The target was 8-oxo-dGTP diphosphatase from Planctomycetota, or possibly one domain of it: MIGVVVREGRFLLIRRSAHVVAPRYYCFPGGGIHPGESEEEALVREFREELAVEVRPIRKIWRSVTPWQVQLSWWSAEIRGETCPTPNPAEVESVHWTTADEMANLPDSLPSNFEFLQAFRNGLIALRVEDAI

The starting binder was a nanobody of 117 residues: QVQLAESGGGLVQPGGSLRLSCSASGGIDSFFIMGWYRQAPGKQRELVASIVLYGNRGTNYADSVKGRFTISRDNVEKRVYLEMNNLKPEDTAVYYCNAQREDKMYWGQGTQVTVSS

Structure prediction before any mutation:
């Protein structure tokens, strides 16, 4: 489950903490779905846990599969109100708002970031006005 | 059972160089990330460098080693290397190979690196 939040042409990324797998890599916020939990419920919970914000899931914008056959569901979302994302230091080192070009040039990014960008630039992922601004 | 094998540690003078090598039973292709952690006496284990093995290349370095250490992979020999140049006494530690797949981390037994005049 992966959340895509866009503001002023910039994507919300996190830098993973030193205490988790893939430490200190940049990625989109997200995580696994608990038993009995919907994709939307997981997205809201992950943003609360990682960034101390409430998000509104908007729509499922893409699905991808890792080489280990894990399905990733990508959802556009918006942060409710004027709350700023606040890292949970156990899981998140820092928060970043990046353009697509900036994301493409981050050497310490997870492969899913580049897979998303490739799909986005090839037109497989379309962000609408209600998904971004 | 994943088994990681390190080699290349040793005693070196300040300013010297070492190259650490890591291989995995069954090869490295199933791992998402491989890298090196180190632990000095009385300190917590810390990330030194890591490299993404799938998709676009990604590398990560601790600030204290940037510009001196280089991580790389050899797809033919199925190894991950850490080239350590301009070594300093504060680099003295046990260096552990690490491999990551899904939510699991796997560790080597460690190789001692000692930088002493």
């Amino acid at each position: 489950m992966i959340g895509v939040v866009v503001r002023e042409g910039r994507f919300l990324l996190i830098r993973r903490s030193a205490h988790v797998v893939a430490p200190r890599y940049y990625c989109f916020p997200g995580g696994g779905i608990h038993p009995g939990e919907s994709e939307e419920e997981a997205l809201v919970r992950e943003f609360r846990e990682e960034l101390a914000v409430e998000v509104r899931p908007i729509r499922k914008i893409w699905r991808s599969v890792t080489p280990w056959q894990v399905q990733l569901s990508w959802w556009s979302a918006e942060i409710r109100g004027e709350t700023c994302p606040t890292p949970n230091p156990a899981e998140v080192e820092s928060v970043h708002w990046t353009t697509a070009d900036e994301m493409a040039n981050l050497p310490d990014s997870l492969p899913s970031n580049f897979e998303f960008l490739q799909a986005f630039r090839n037109g497989l992922i379309a962000l609408r006005v209600e998904d971004a601004i | 059972q994943v088994q990681l094998a390190e080699s290349g540690g040793g005693l070196v003078q300040p300013g010297g160089s070492l190259r650490l090598s890591c291989s995995a039973s069954g090869g490295i292709d199933s791992f998402f990330i491989m890298g090196w952690y180190r632990q000095a006496p009385g300190k917590q284990r810390e990330l030194v460098a890591s490299i993404v093995l799938y998709g676009n290349r990604g590398t990560n370095y601790a600030d204290s080693v940037k510009g001196r250490f280089t991580i790389s992979r050899d797809n033919v020999e199925k190894r991950v290397y850490l080239e350590m140049n301009n070594l300093k006494p504060e680099d003295t530690a046990v260096y552990y190979c690490n491999a990551q797949r899904e939510d699991k981390m796997y560790w080597g037994q460690g190789t001692q690196v000692t930088v002493s005049s």

All the structures and binding effects here were computed, and none was measured. Residues are numbered sequentially along each chain, not by an antibody scheme.

Let's begin with the site. The target offered one stretch from V21 through Y25, a loop carrying P67 and W68, and another stretch running from P107 into a helix with P111 and E115. From the binder's CDR1, S30 and F32 met target W68, while I33 lay against target A22 and Y25. From CDR2, S50 and V52 engaged target Y25, and Y54 rested on target P67, W68 and P111 while hydrogen-bonding to E115. The binder's framework N60 reached target R24, and its CDR3 residue Q100 met target V21 and A22. Each design was made from the best one so far, which I'll call the template.

The first design carried S30N, in CDR1, and was expected to leave the complex essentially unchanged. Serine had hydrogen-bonded to target W68 through its backbone, and asparagine did the same, which probably explains why the side chain mattered little. The starting sequence remained the template.

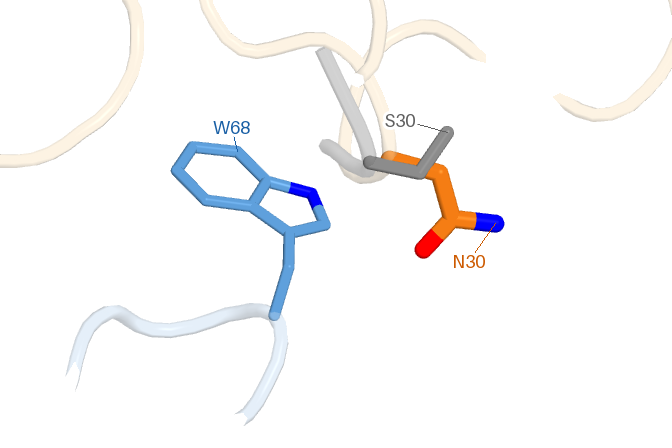
S30N beside target W68, with the old side chain in gray, the new one in orange and the target in blue. Throughout, dashed lines are the polar contacts of just the one model drawn; the text goes by what most predictions agree on, which may be fewer bonds.

With F32L, also in CDR1, the binder was predicted to grip the target better. Phenylalanine had leaned on target W68; leucine kept that contact and reached P111 too. A branched aliphatic side chain may have fitted between those rings more comfortably than a flat aromatic one. The gain came even though binder T59 lost its backbone hydrogen bond with target P107, and binder N60 slipped off target D108. F32L went into the template.

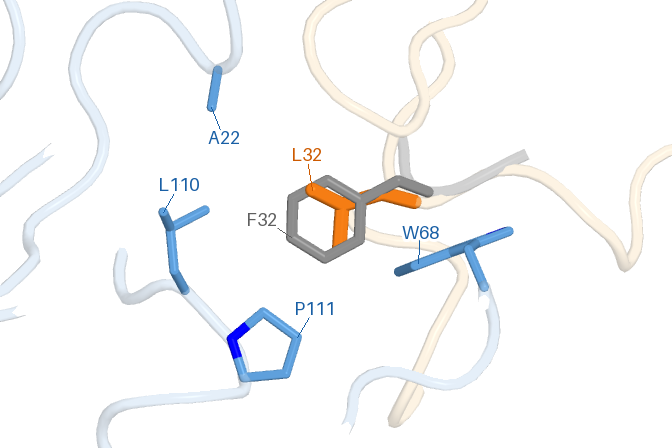
F32L among target A22, W68, L110 and P111.

Next came G58T, in CDR2, and the computed outcome was a much less stable complex. Glycine had only grazed target Y25 and P107. With threonine, the binder could not be placed reliably, so there were no new contacts to inspect. Perhaps a side chain branching so near the backbone needed more room than it had. The swap was dropped.

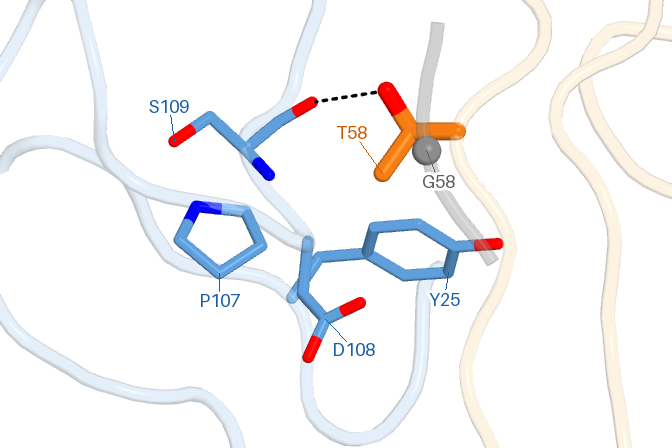
G58T near target Y25, P107, D108 and S109.

The binder with I33H, in CDR1, was expected to bind far less avidly than the template. Isoleucine had given target A22 and Y25 a nonpolar surface to rest against, and histidine yielded no trustworthy binding arrangement. A rigid, polar ring plausibly suited that patch poorly. The template kept isoleucine.

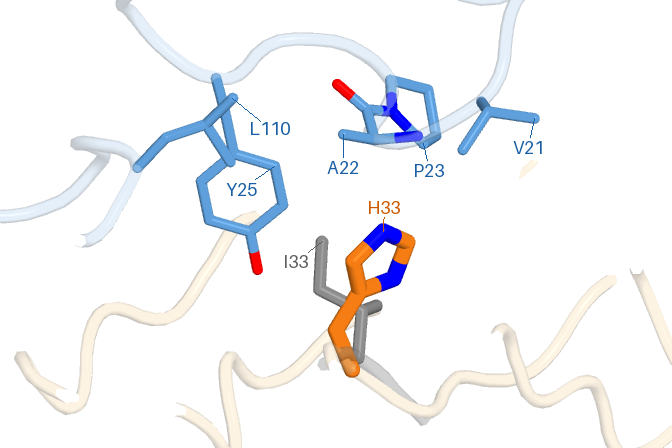
I33H laid onto the template's pose, with target V21, A22, P23, Y25 and L110.

Now take S50W and R57W in CDR2, with Q100S in CDR3. Together they were predicted to weaken the complex greatly. Binder S50 had hydrogen-bonded to target Y25, R57 had lain against target F114, and Q100 had touched target V21 while bonding to the backbone of A22. No dependable pose emerged. Added bulk or lost hydrogen bonds could have been responsible, but no swap could be singled out, and none was kept.

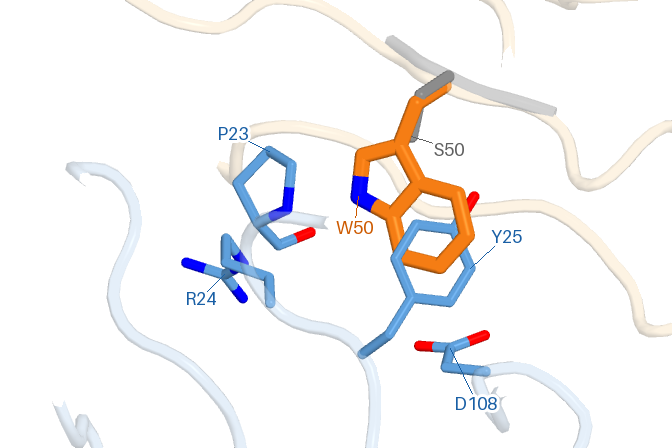
S50W laid onto the template's pose, with target P23, R24, Y25 and D108.

With G58A, in CDR2, the modelled grip improved. Where glycine had merely brushed target Y25 and P107, alanine settled against Y25 and hydrogen-bonded to it through the backbone. Nearby, binder N56 gained a hydrogen bond to the backbone of target S109 and contact with F114. In exchange, binder L32, R57 and R101 lost their packing against target P111, F114 and W68, respectively. Recalling threonine, we can infer that this spot had room for a methyl group and little more. G58A joined F32L in the template.

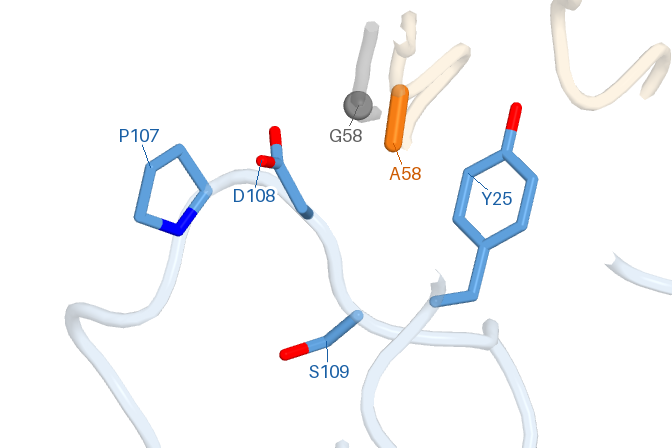
G58A near target Y25, P107, D108 and S109.

S30N then came up again on this new template, and its computed outcome was a complex of about the same stability. This time the backbone hydrogen bond to target W68 faded to a glancing contact. Meanwhile binder L32 regained target P111, and binder R101 and E102 came to rest on target W68. Those changes may have offset each other. The template stayed as it was.

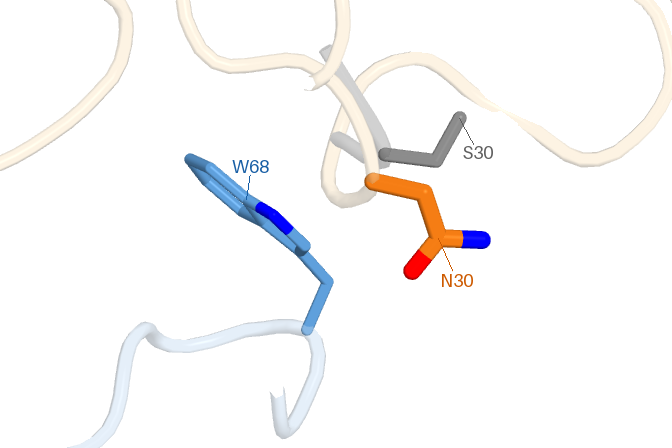
S30N beside target W68.

The binder with D103E, in CDR3, was expected to bind about as avidly as the template. Aspartate and glutamate both just skimmed target V21. Extending the same negative charge at the rim of the interface apparently offered that nonpolar residue nothing new, and the swap was not kept.

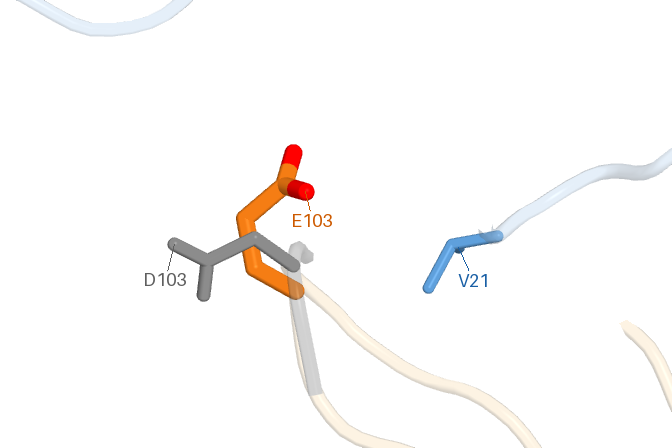
D103E beside target V21.

Back in CDR1, F31I was predicted to weaken the complex. Neither side chain did more than graze target W68, but binder S30 lost its backbone hydrogen bond to that tryptophan, and binder I33 came away from target Y25. So phenylalanine may have helped indirectly, by holding the loop in a shape that positioned its neighbors. It stayed in the template.

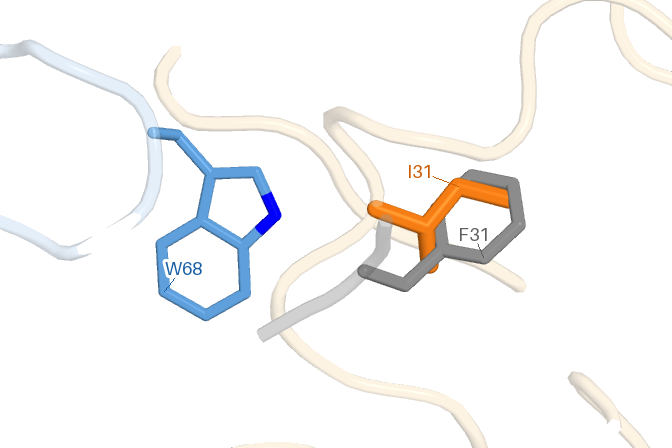
F31I beside target W68.

With S30A and F31W in CDR1, plus K104G in CDR3, the predicted grip was far worse. Binder S30 had bonded to target W68 through its backbone, while F31 and K104 had only marginal contact with target W68 and V21, respectively. The design found no convincing placement. Those modest contacts did not explain so large a loss, and all three swaps were discarded.

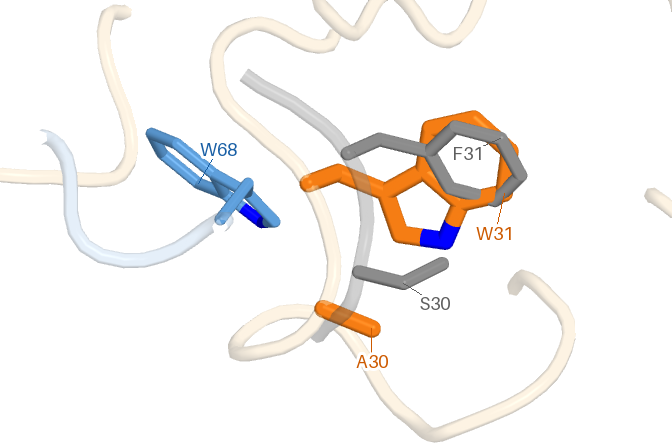
S30A and F31W beside target W68.

Then came V52M, N56Y and A58Y, all in CDR2, with a strongly destabilized complex as the computed outcome. Binder V52 had sat against target Y25 and P111, N56 had engaged target S109 and F114, and A58 had nestled against target Y25. No reliable pose remained. Every swap enlarged a side chain on a closely fitted surface, so crowding was a reasonable guess, though the blame could not be divided. The template was unchanged.

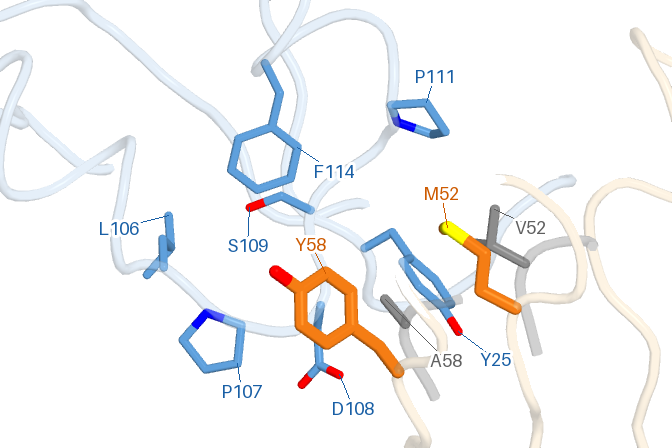
A58Y and V52M with target residues including Y25, P107, S109, P111 and F114.

The binder with S30N and I33V in CDR1, plus L53G in CDR2, was expected to bind far more avidly than the template. Asparagine traded serine's backbone hydrogen bond for light contact with target P67 and W68. Valine covered target A22 and Y25, as isoleucine had. Binder position 53 had no consistent contact with the target before or after.

Around them, the interface shifted. Binder L32 gained target L110, the backbone of binder I51 bonded to target Y25, and binder R101 returned to target W68. In the framework, L47 left target P23, and N60 and Y61 lost their hydrogen bonds to target R24. A smaller valine and a flexible glycine may have let the loops seat differently, but neither was tested alone, and S30N alone had made little difference. All three entered the template together.

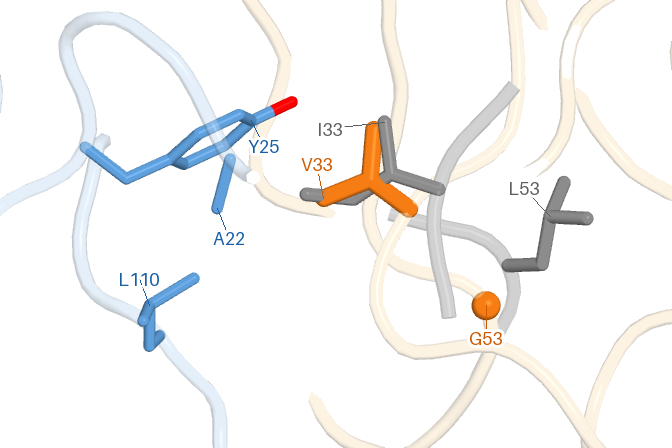
I33V and L53G with target A22, Y25 and L110.

Consider next Y54M, in CDR2, which was expected to weaken the complex severely. Tyrosine had spanned target P67, W68 and P111, and with methionine the binder had no well-defined position. Aromatic rings pack well against proline and tryptophan, and a thin, flexible chain probably could not replace that broad face. Tyrosine was retained.

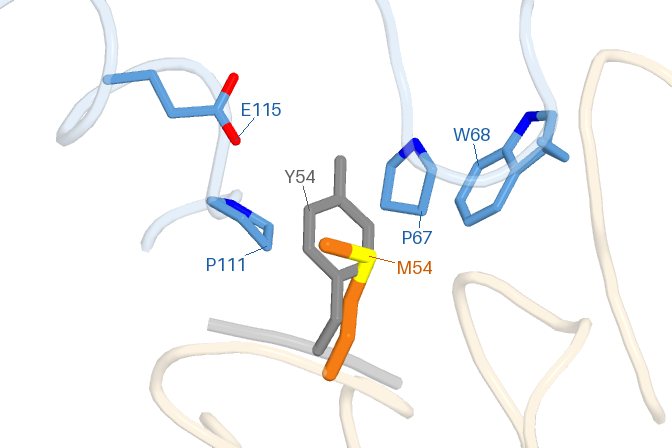
Y54M among target P67, W68, P111 and E115.

With N30T in CDR1, and S50T and V52H in CDR2, the modelled grip was much poorer. Binder N30 had only skirted target P67 and W68, but S50 had hydrogen-bonded to target Y25, and V52 had lain against target Y25 and P111. The new pose was too uncertain to read. An extra methyl and a polar ring might have disturbed the fit around that tyrosine, although the effects were inseparable. None was carried forward.

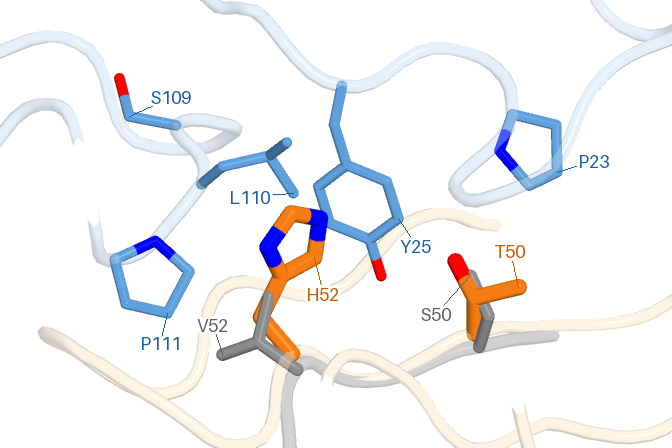
V52H and S50T laid onto the template's pose, with target P23, Y25, S109, L110 and P111.

For V52M on its own, the computed outcome was a far less stable complex. Methionine kept valine's contacts with target Y25 and P111 and added L110. Binder N30, L47 and N60 also recovered contacts with target W68, P23 and R24, respectively. However, binder L32 lost target L110, and binder V33 and I51 lost their hold on target Y25. The longer side chain may have pushed its neighbors out of place, a reminder that a residue can touch more while the whole interface fits worse. Valine stayed.

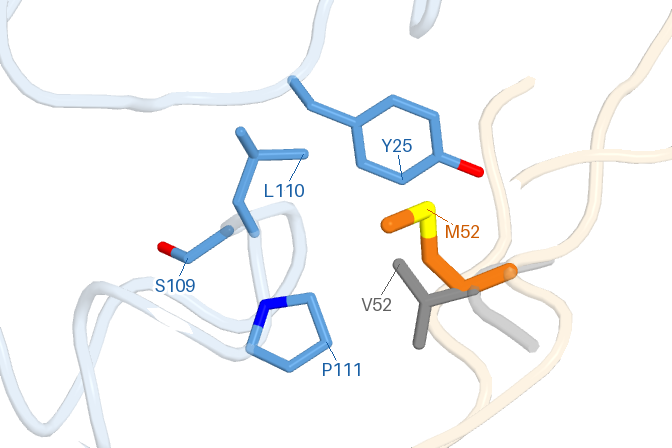
V52M among target Y25, S109, L110 and P111.

The binder with I51D, Y54L and T59G, all in CDR2, was predicted to bind much less avidly than the template. Binder I51 had bonded to target Y25 through its backbone, Y54 had covered target P67, W68 and P111, and T59 had lightly touched target Y25 and D108. No credible arrangement was found. Losing the ring, or putting a charge where isoleucine probably supported the fold, could each have contributed. The design was set aside.

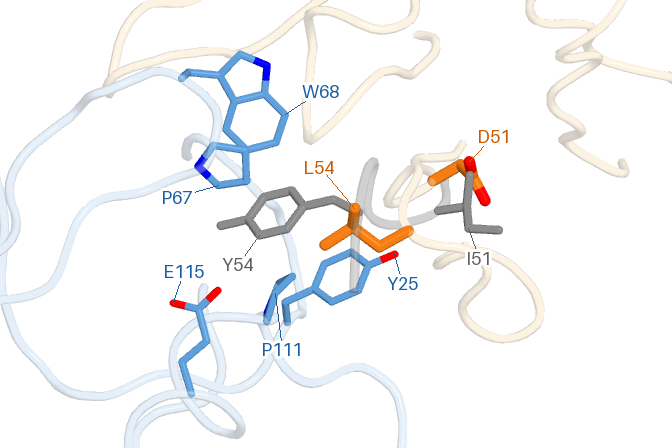
Y54L and I51D with target Y25, P67, W68, P111 and E115.

Another design combined F31L in CDR1 with Y54L and T59S in CDR2, and was expected to weaken the complex sharply. Binder F31 and T59 had been peripheral, whereas Y54 had rested on target P67, W68 and P111. Again the placement was unreliable. That fitted a need for the ring at 54, but replacing F31 had also been costly before. The template stood.

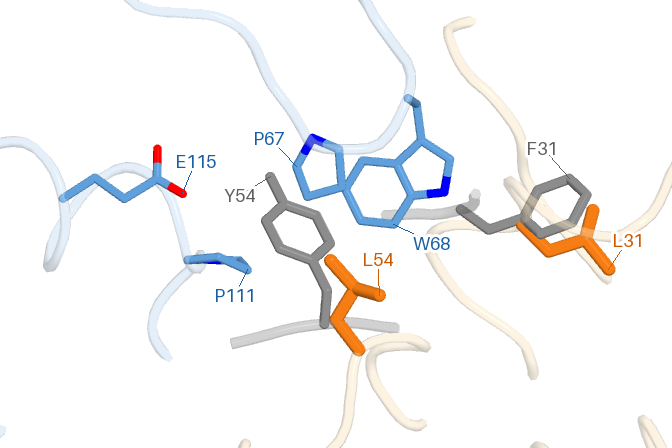
Y54L and F31L with target P67, W68, P111 and E115.

With L32M and V33Y in CDR1, plus K104A in CDR3, the binder was predicted to grip far worse. Binder L32 had fitted against target A22, W68 and L110, V33 against target A22 and Y25, and K104 had scarcely reached target V21. No clear pose resulted. Tyrosine at 33 may have been too bulky, echoing histidine there, though this design did not isolate it. These swaps were dropped.

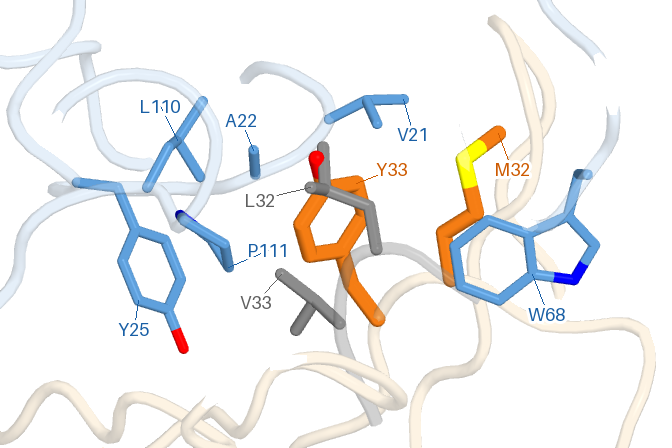
V33Y and L32M with target V21, A22, Y25, W68, L110 and P111.

So the best design overall carried S30N, F32L, I33V, L53G and G58A. Its modelled interface was confident, and it was predicted to bind far better than the start.

Here is its sequence: QVQLAESGGGLVQPGGSLRLSCSASGGIDNFLVMGWYRQAPGKQRELVASIVGYGNRATNYADSVKGRFTISRDNVEKRVYLEMNNLKPEDTAVYYCNAQREDKMYWGQGTQVTVSS

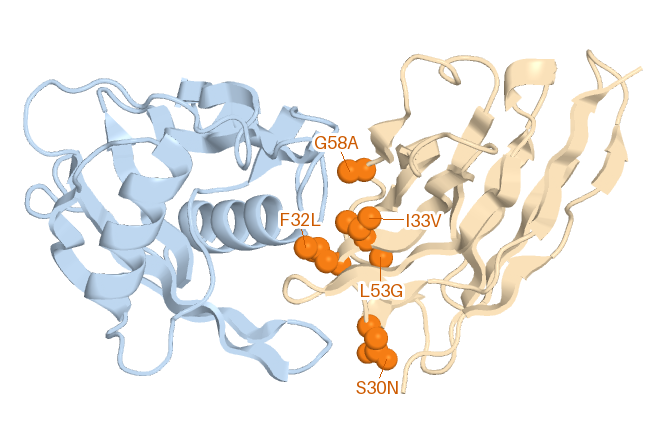
The whole final complex, with the target in pale blue, the binder in pale orange and the side chains changed from the start as orange spheres.

What, then, did this target want from a binder? Around target Y25, the predictions favored compact side chains: valine at binder positions 33 and 52, alanine at 58, and a hydrogen-bonding serine at 50, supported by the backbone of 51. Around target W68, they favored leucine at binder position 32 and an aromatic tyrosine at 54, against target P67 and P111. Binder N56 and Q100 bonded to the target's backbone, and binder R101 and E102 flanked target W68, though none of those four was tested alone.

The predictions tolerated conservative swaps at binder positions 30 and 103, and accepted glycine at 53 in combination. They argued against rings at 33, a longer chain at 52, anything larger than alanine at 58, and giving up either Y54 or the seemingly peripheral F31.